# Designing a minibinder against FlgB

A phenylalanine on one of the target's helices is the landmark of this site, an aromatic ring with leucines and charged side chains for neighbours. The target is FlgB, a rod protein of the flagellar basal body, from Oxalobacteraceae, and the binder is a helical miniprotein of 66 residues. All structures and binding effects here are computed, not measured.

Target sequence: MFDLFSGQAKPRFHERALGLRAYRQELLASNIANADTPGYKAVDIDINGAIKNGANVDSGVELKYEVQSQGNIDGNTVDMDIARQKFAENALLYEFEVDRVKGFYKSMDDLLKNTPTR

Starting binder sequence: SPALRELGRISDRIHDLSQAAGSPGARAEKERIRAELRDIQRRHAGDPRIVIIASSLLSLLEALMR

Modelled complex:
């Protein structure tokens, strides 16, 4: 009984994580695109907290704004090296989650092909 | 990739652990997962992709078991 729910929970978990990674990638891309925009605040999410809490992009995810570069006279808080690093790392984790989701569907496909007609 | 499949199985175990965090043995399982992730990082120190993924899973593991 719980095995059935556990089997369904793993694809949903990785699919949620995939969606959160995609959403985060948009935010990180915005940081890079706005590295020279006066007043722009670098934005992120607590990706681990969002995954832990079972958050979906549709239900809303709390945005976190960077304000530590308050000495910058134009008010922009983007550190381009950090923004690029976060973007690249998140892309790797996105591809990891894609592979997890693909692996599940591959296993389901193999099971269906090997199931006796009886 | 064998390393990516190993990380995938560990990711599934982290999810299972999050569903059973208060159960007997949860702390021991957390310690086993941490050790396995550190071992993967050592064995694959020359592959930054594997090291980064393992580091991300370690961060998730610690967040789940505050």
């Amino acid at each position: 009984m719980f095995d059935l729910f556990s089997g369904q929970a793993k694809p949903r978990f990785h699919e949620r994580a995939l969606g959160l990674r995609a959403y985060r990638q948009e935010l990180l891309a915005s940081n890079i695109a706005n590295a020279d925009t006066p007043g722009y605040k670098a934005v992120d999410i607590d990706i681990n907290g969002a995954i832990k809490n079972g958050a979906n992009v549709d239900s809303g995810v709390e945005l976190k704004y960077e304000v530590q570069s308050q000495g910058n006279i134009d008010g922009n808080t983007v550190d381009m090296d950090i923004a690029r690093q976060k973007f690249a790392e998140n892309a790797l984790l996105y591809e990891f989650e894609v592979d997890r989701v693909k692996g599940f569907y591959k296993s389901m496909d193999d099971l269906l092909k090997n199931t006796p007609t009886r | 990739s064998p390393a990516l499949r190993e990380l995938g199985r560990i990711s599934d175990r982290i999810h299972d652990l999050s569903q059973a965090a208060g159960s007997p043995g949860a702390r021991a399982e957390k310690e086993r997962i941490r050790a396995e992730l550190r071992d993967i990082q050592r064995r694959h120190a020359g592959d930054p992709r594997i090291v980064i993924i393992a580091s991300s899973l370690l961060s998730l593991l610690e967040a789940l078991m505050r």

That phenylalanine is the target's Phe96. The starting binder meets it with Leu7 and Ser11 from helix 1 and with Ile53 and Leu57 from helix 3. Helix 1 also faces the target's Lys10, Phe13 and His14, while helix 3 runs from the target's Glu89 and Leu92 toward its Lys52.

Each variant carries a single substitution in the binder and is compared with the reference, meaning the best design up to that point.

## S56F

Under S56F, predicted binding to the target is far worse. The binder's Ser56, on helix 3, hydrogen bonds to the target's Arg21 and rests against its Leu93. With phenylalanine there, the complex cannot be modelled reliably, so we have no new contacts to inspect. A plausible inference is that the ring is too bulky for the space that serine occupies. The starting design remains the reference.

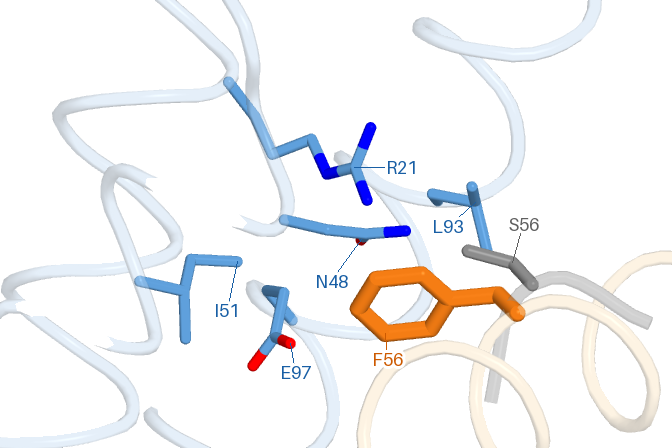
Close-up of S56F near the target's Arg21, Asn48, Ile51, Leu93 and Glu97, with the old side chain in gray, the new one in orange and target residues in blue. Dashes in these pictures mark polar contacts in a single prediction; the discussion ignores those that don't recur across predictions.

## L57V

In this model, L57V appears to leave the binder no better or worse at binding the target. The binder's Leu57 lies against the target's Phe96, whereas the shorter valine only grazes the ring. Since other binder residues also surround Phe96, they may make close contact from this position dispensable. Leu57 stays.

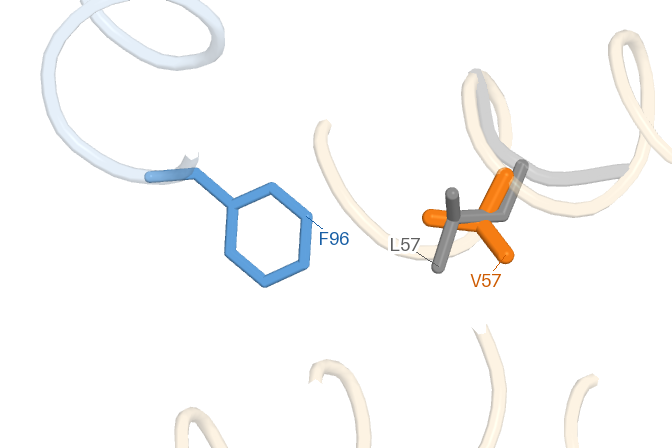
Close-up of L57V beside the target's Phe96.

## H15Y

Under H15Y, the interface with the target is predicted to become stronger. The binder's His15, on helix 1, contacts only the target's Phe13. Tyrosine keeps that contact and extends to the target's Ala9 and Lys10.

The longer aromatic side chain probably helps by covering more nonpolar surface. Remember that lysine, though charged at its tip, has a hydrocarbon stem against which a ring can settle. This variant becomes the reference.

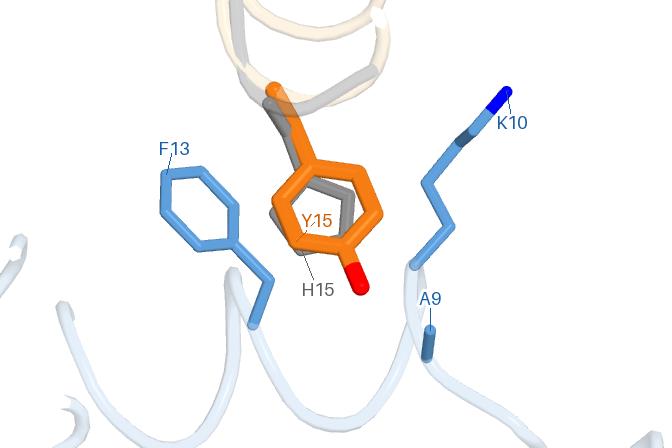
Close-up of H15Y with the target's Ala9, Lys10 and Phe13.

## I53F

Here is my read on I53F: probably a large loss in predicted affinity. The binder's Ile53, on helix 3, nestles against the target's Leu93 and Phe96, and the phenylalanine variant yields no trustworthy arrangement of the two proteins. An aromatic ring can look like a natural partner for another ring, but shape matters as well as hydrophobicity. The likely problem is that a broad, rigid ring cannot fit where isoleucine does. Ile53 is retained.

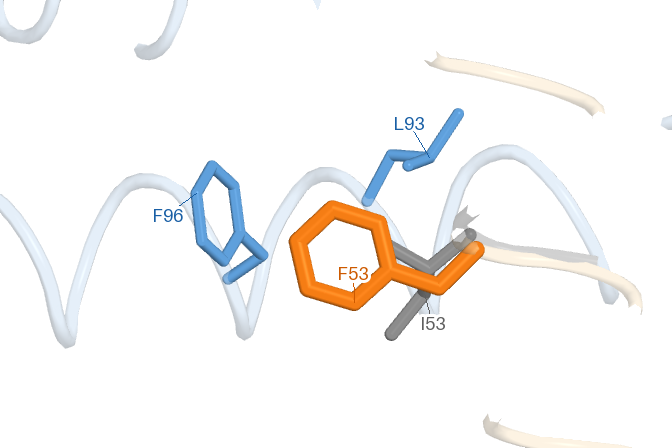
Close-up of I53F with the target's Leu93 and Phe96.

## D16I

In silico, the D16I variant's affinity is on par with that of the reference. The binder's Asp16, on helix 1, forms a salt bridge with the target's Lys10, and isoleucine gives this up without finding a lasting partner. Exposed salt bridges often contribute little, because water already solvates both charges well, and that may be the case here. The reference keeps Asp16.

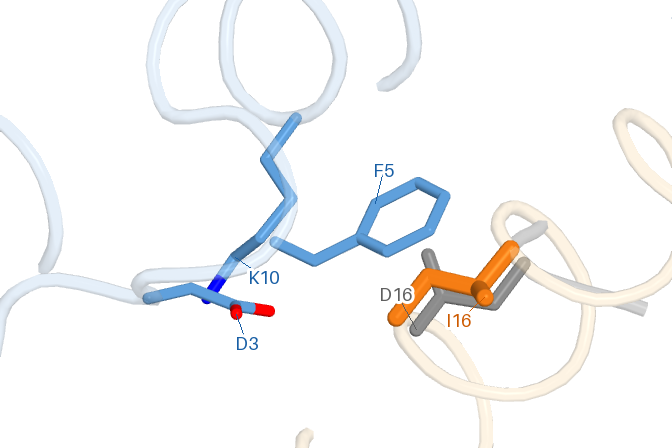
Close-up of D16I near the target's Asp3, Phe5 and Lys10.

## A63E

Under A63E, predicted binding to the target is better. Near the end of helix 3, the binder's Ala63 engages the target only through a backbone hydrogen bond to Lys52. Glutamate preserves that bond and adds side-chain contact with the target's Asn48, Gly49 and Lys52.

It is tempting to credit a salt bridge, but this model shows none. The gain more likely reflects the longer side chain's reach, perhaps helped by general attraction to the nearby lysine. The new reference carries H15Y and A63E.

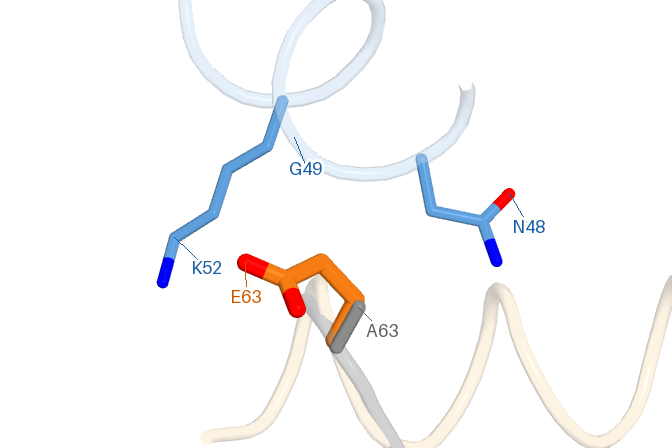
Close-up of A63E with the target's Asn48, Gly49 and Lys52.

## S11Y

In this model, S11Y appears to leave the binder better at binding the target. The binder's Ser11 touches only the target's Phe96. Tyrosine spans the target's Phe13, His14, Phe96 and Glu97, and hydrogen bonds to Glu97 as well. Its chemistry seems to suit this patch, offering a ring to the aromatic neighbours and a hydroxyl to the carboxylate.

Other contacts adjust: the binder's Asp12 loses its hydrogen bond to the target's His14, and the binder's Ile53 trades the target's Leu93 for Leu92. S11Y joins H15Y and A63E in the reference.

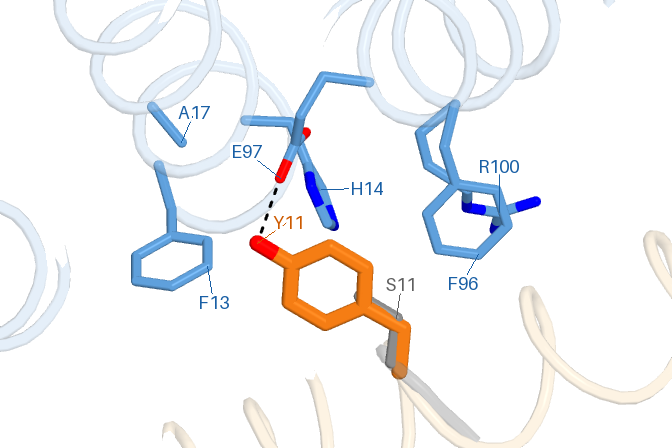
Close-up of S11Y among the target's Phe13, His14, Ala17, Phe96, Glu97 and Arg100.

## S56V

Under S56V, the modelled interface becomes neither stronger nor weaker. Valine keeps the contact that the binder's Ser56 makes with the target's Leu93, but it cannot hydrogen bond to the target's Arg21. That bond is therefore apparently expendable, or offset by valine's nonpolar surface. Taken with S56F, this suggests that size matters more than polarity at position 56. Serine stays.

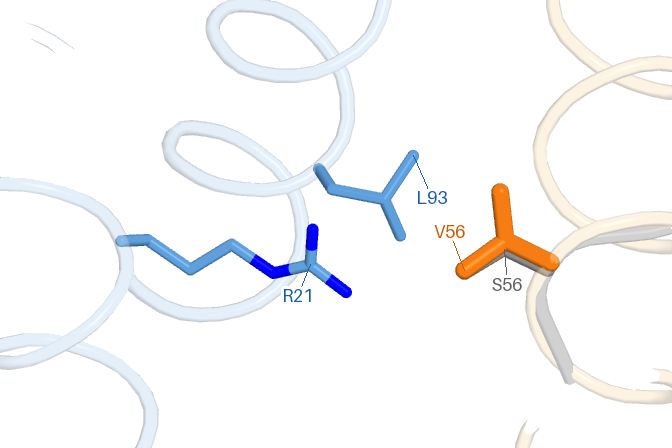
Close-up of S56V with the target's Arg21 and Leu93.

## L60H

My read on L60H is a probable loss in predicted affinity. The binder's Leu60, on helix 3, sits against the target's Asn48 and Ile51, while histidine keeps only Ile51. A flat, polar ring presumably fills this spot less well than leucine, and it gains no hydrogen bond with the target to repay the cost of leaving water. The reference is unchanged.

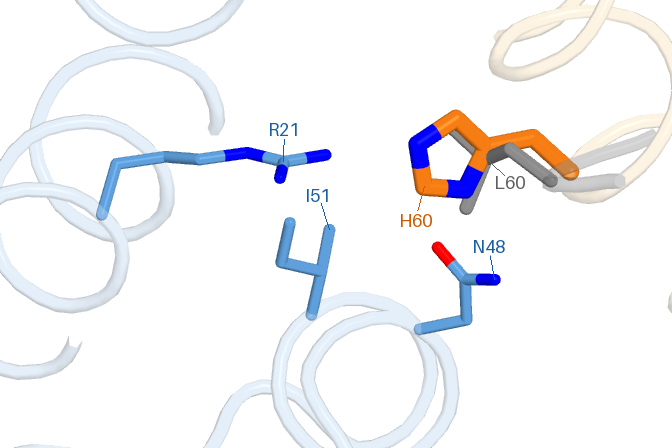
Close-up of L60H near the target's Arg21, Asn48 and Ile51.

## I52V

In silico, I52V matches the reference in affinity. The binder's Ile52, on helix 3, leans on the target's Glu89 and Leu92, and valine reaches both despite being one carbon smaller. That carbon seems to add little to the interface. With no improvement, Ile52 remains.

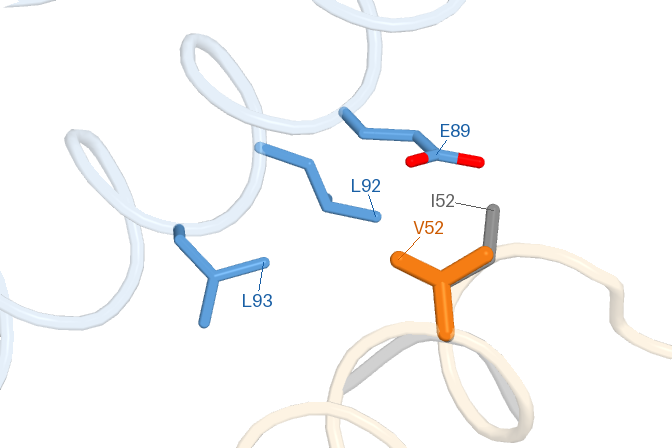
Close-up of I52V with the target's Glu89, Leu92 and Leu93.

## L64V

Under L64V, predicted binding is essentially unaffected. At the end of helix 3, the binder's Leu64 lies along the target's Lys52, and valine does likewise. Elsewhere, the binder's Leu4 reaches the target's Phe96, its Asp12 regains the hydrogen bond to the target's His14, and its Ile53 again meets the target's Leu93. These additions bring no clear benefit, a reminder that more contacts need not mean a better design. Leu64 is kept.

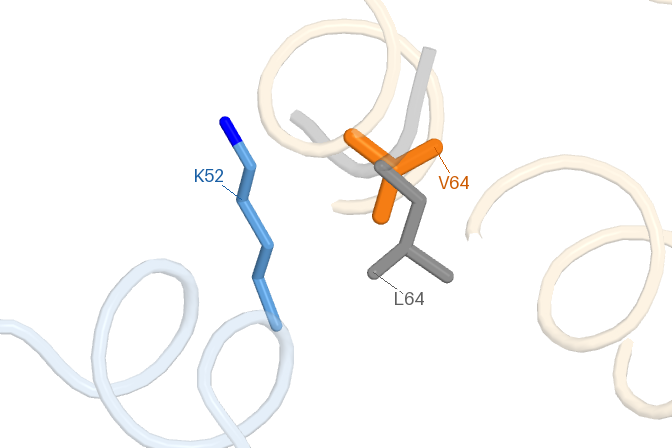
Close-up of L64V beside the target's Lys52.

## A21K

In this model, A21K appears to make the binder neither better nor worse at binding. The binder's Ala21 is in a loop and has no persistent contact with the target. Lysine brings a positive charge near the target's Lys52, while the binder's Glu63 now forms a salt bridge with that same residue. The repulsion and attraction may cancel, or both may be weak. The substitution is not carried forward.

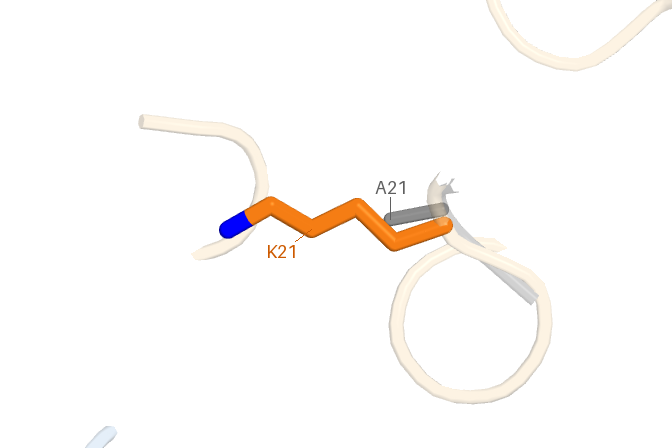
Close-up of A21K, with no target residue near enough to be drawn.

## Y11K

Under Y11K, the interface is expected to become weaker. Lysine at binder position 11 forms a salt bridge with the target's Glu97 and both touches and hydrogen bonds to its His14. The binder's Asp12 also recovers its bond to His14. However, tyrosine's contacts with the target's Phe13 and Phe96 are gone, and the new polar interactions apparently cannot replace a ring among rings. Tyr11 stays in the reference.

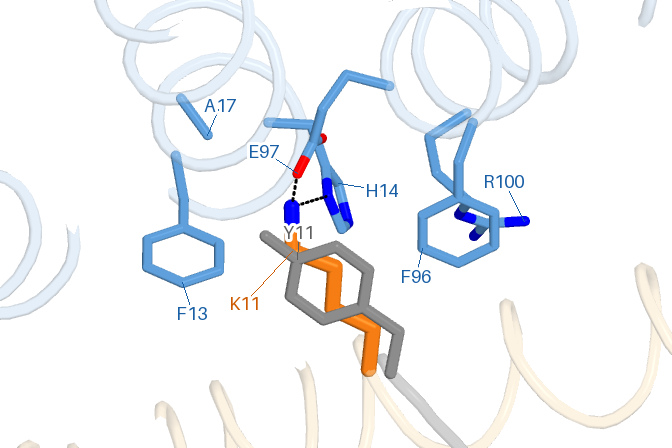
Close-up of Y11K among the target's Phe13, His14, Ala17, Phe96, Glu97 and Arg100.

## I52L

For I52L, my read is probably no real difference in predicted affinity. Leucine meets the target's Glu89 and Leu92 just as the binder's Ile52 does. Meanwhile the binder's Leu4 gains contact with the target's Phe96, and its Ser56 loses the hydrogen bond to the target's Arg21. With valine also tolerated, position 52 seems indifferent to the exact shape of an aliphatic side chain. The reference retains isoleucine.

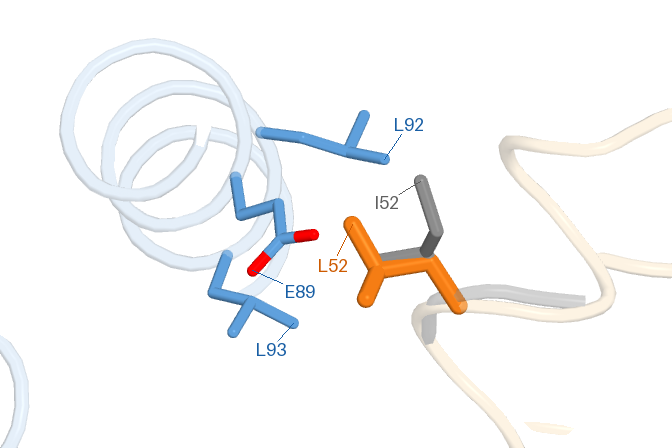
Close-up of I52L with the target's Glu89, Leu92 and Leu93.

## Y11A

In silico, the Y11A variant's affinity declines relative to the reference. Alanine at binder position 11 still touches the target's Phe96, but it gives up Phe13, His14 and Glu97, including the hydrogen bond to Glu97. The returning bond between the binder's Asp12 and the target's His14 does not compensate.

Serine, lysine and alanine all trail tyrosine here, which suggests that its broad coverage of the aromatic patch is what counts. These variants do not separate the ring's contribution from the hydroxyl's. Tyr11 is retained.

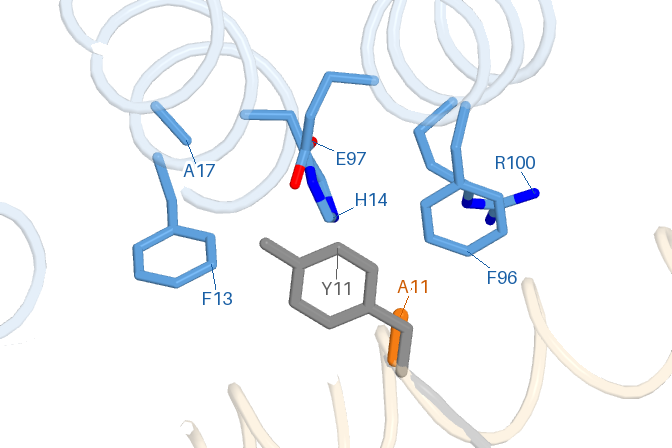
Close-up of Y11A among the target's Phe13, His14, Ala17, Phe96, Glu97 and Arg100.

## R49K

Under R49K, predicted binding is about the same. The binder's Arg49, on helix 3, rests on the target's Leu92, and lysine keeps this contact, although the binder's Ile53 loses its own hold on Leu92. Both side chains have long hydrocarbon stems, which probably matter more to a leucine than the form of the charged tip. Arg49 stays.

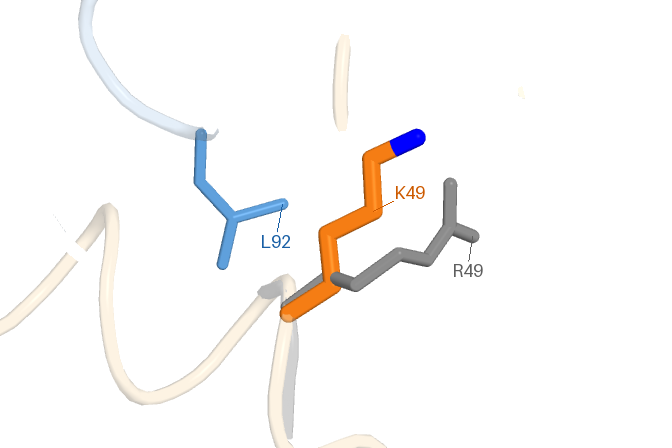
Close-up of R49K beside the target's Leu92.

## I53S

In this model, I53S appears to leave the binder much worse at binding the target. In the reference, the binder's Ile53 fits against the target's Leu92 and Phe96. Serine loses Phe96 and only brushes the target's Leu92 and Leu93. The binder's Ser56 also switches its hydrogen bond from the target's Arg21 to Glu89.

A small polar group probably leaves this hydrophobic spot underfilled. Since the larger phenylalanine also fares badly, position 53 seems to need both nonpolar character and a close fit. Ile53 is kept.

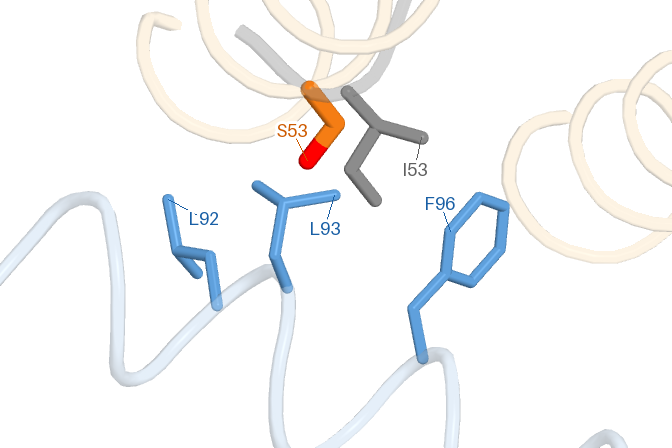
Close-up of I53S with the target's Leu92, Leu93 and Phe96.

## The final design

The best design overall combines H15Y, A63E and S11Y. It is predicted to bind far better than the starting design, and its interface is modelled with confidence.

Final binder sequence: SPALRELGRIYDRIYDLSQAAGSPGARAEKERIRAELRDIQRRHAGDPRIVIIASSLLSLLEELMR

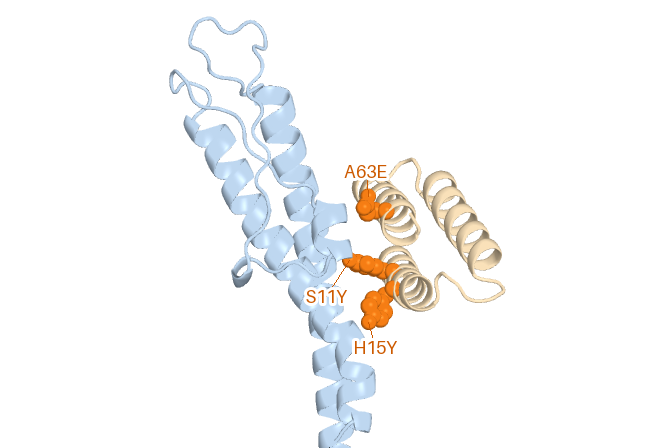
The whole final complex, with the target in pale blue, the binder in pale orange and the side chains that differ from the start as orange spheres.

## What this target wants from a binder

On the binder's helix 1, the predictions favor tyrosine at position 11, linking the target's Phe13, His14, Phe96 and Glu97, and tyrosine at position 15, covering the target's Ala9, Lys10 and Phe13. On helix 3, they favor isoleucine at 53 against the target's Leu92 and Phe96, leucine at 60 against its Asn48 and Ile51, and glutamate at 63 reaching its Asn48, Gly49 and Lys52. Binder position 56 appears to need a compact side chain, polar or not.

The models are more forgiving at binder positions 16, 21, 49, 52, 57 and 64, at least for the substitutions tried. They disfavor phenylalanine at 53 or 56, serine at 53, histidine at 60, and a small or positively charged residue in place of Tyr11. Overall, the predictions favor side chains that cover more of the target where there is room and fit closely where there is not, while an added salt bridge or hydrogen bond is no assurance of a gain.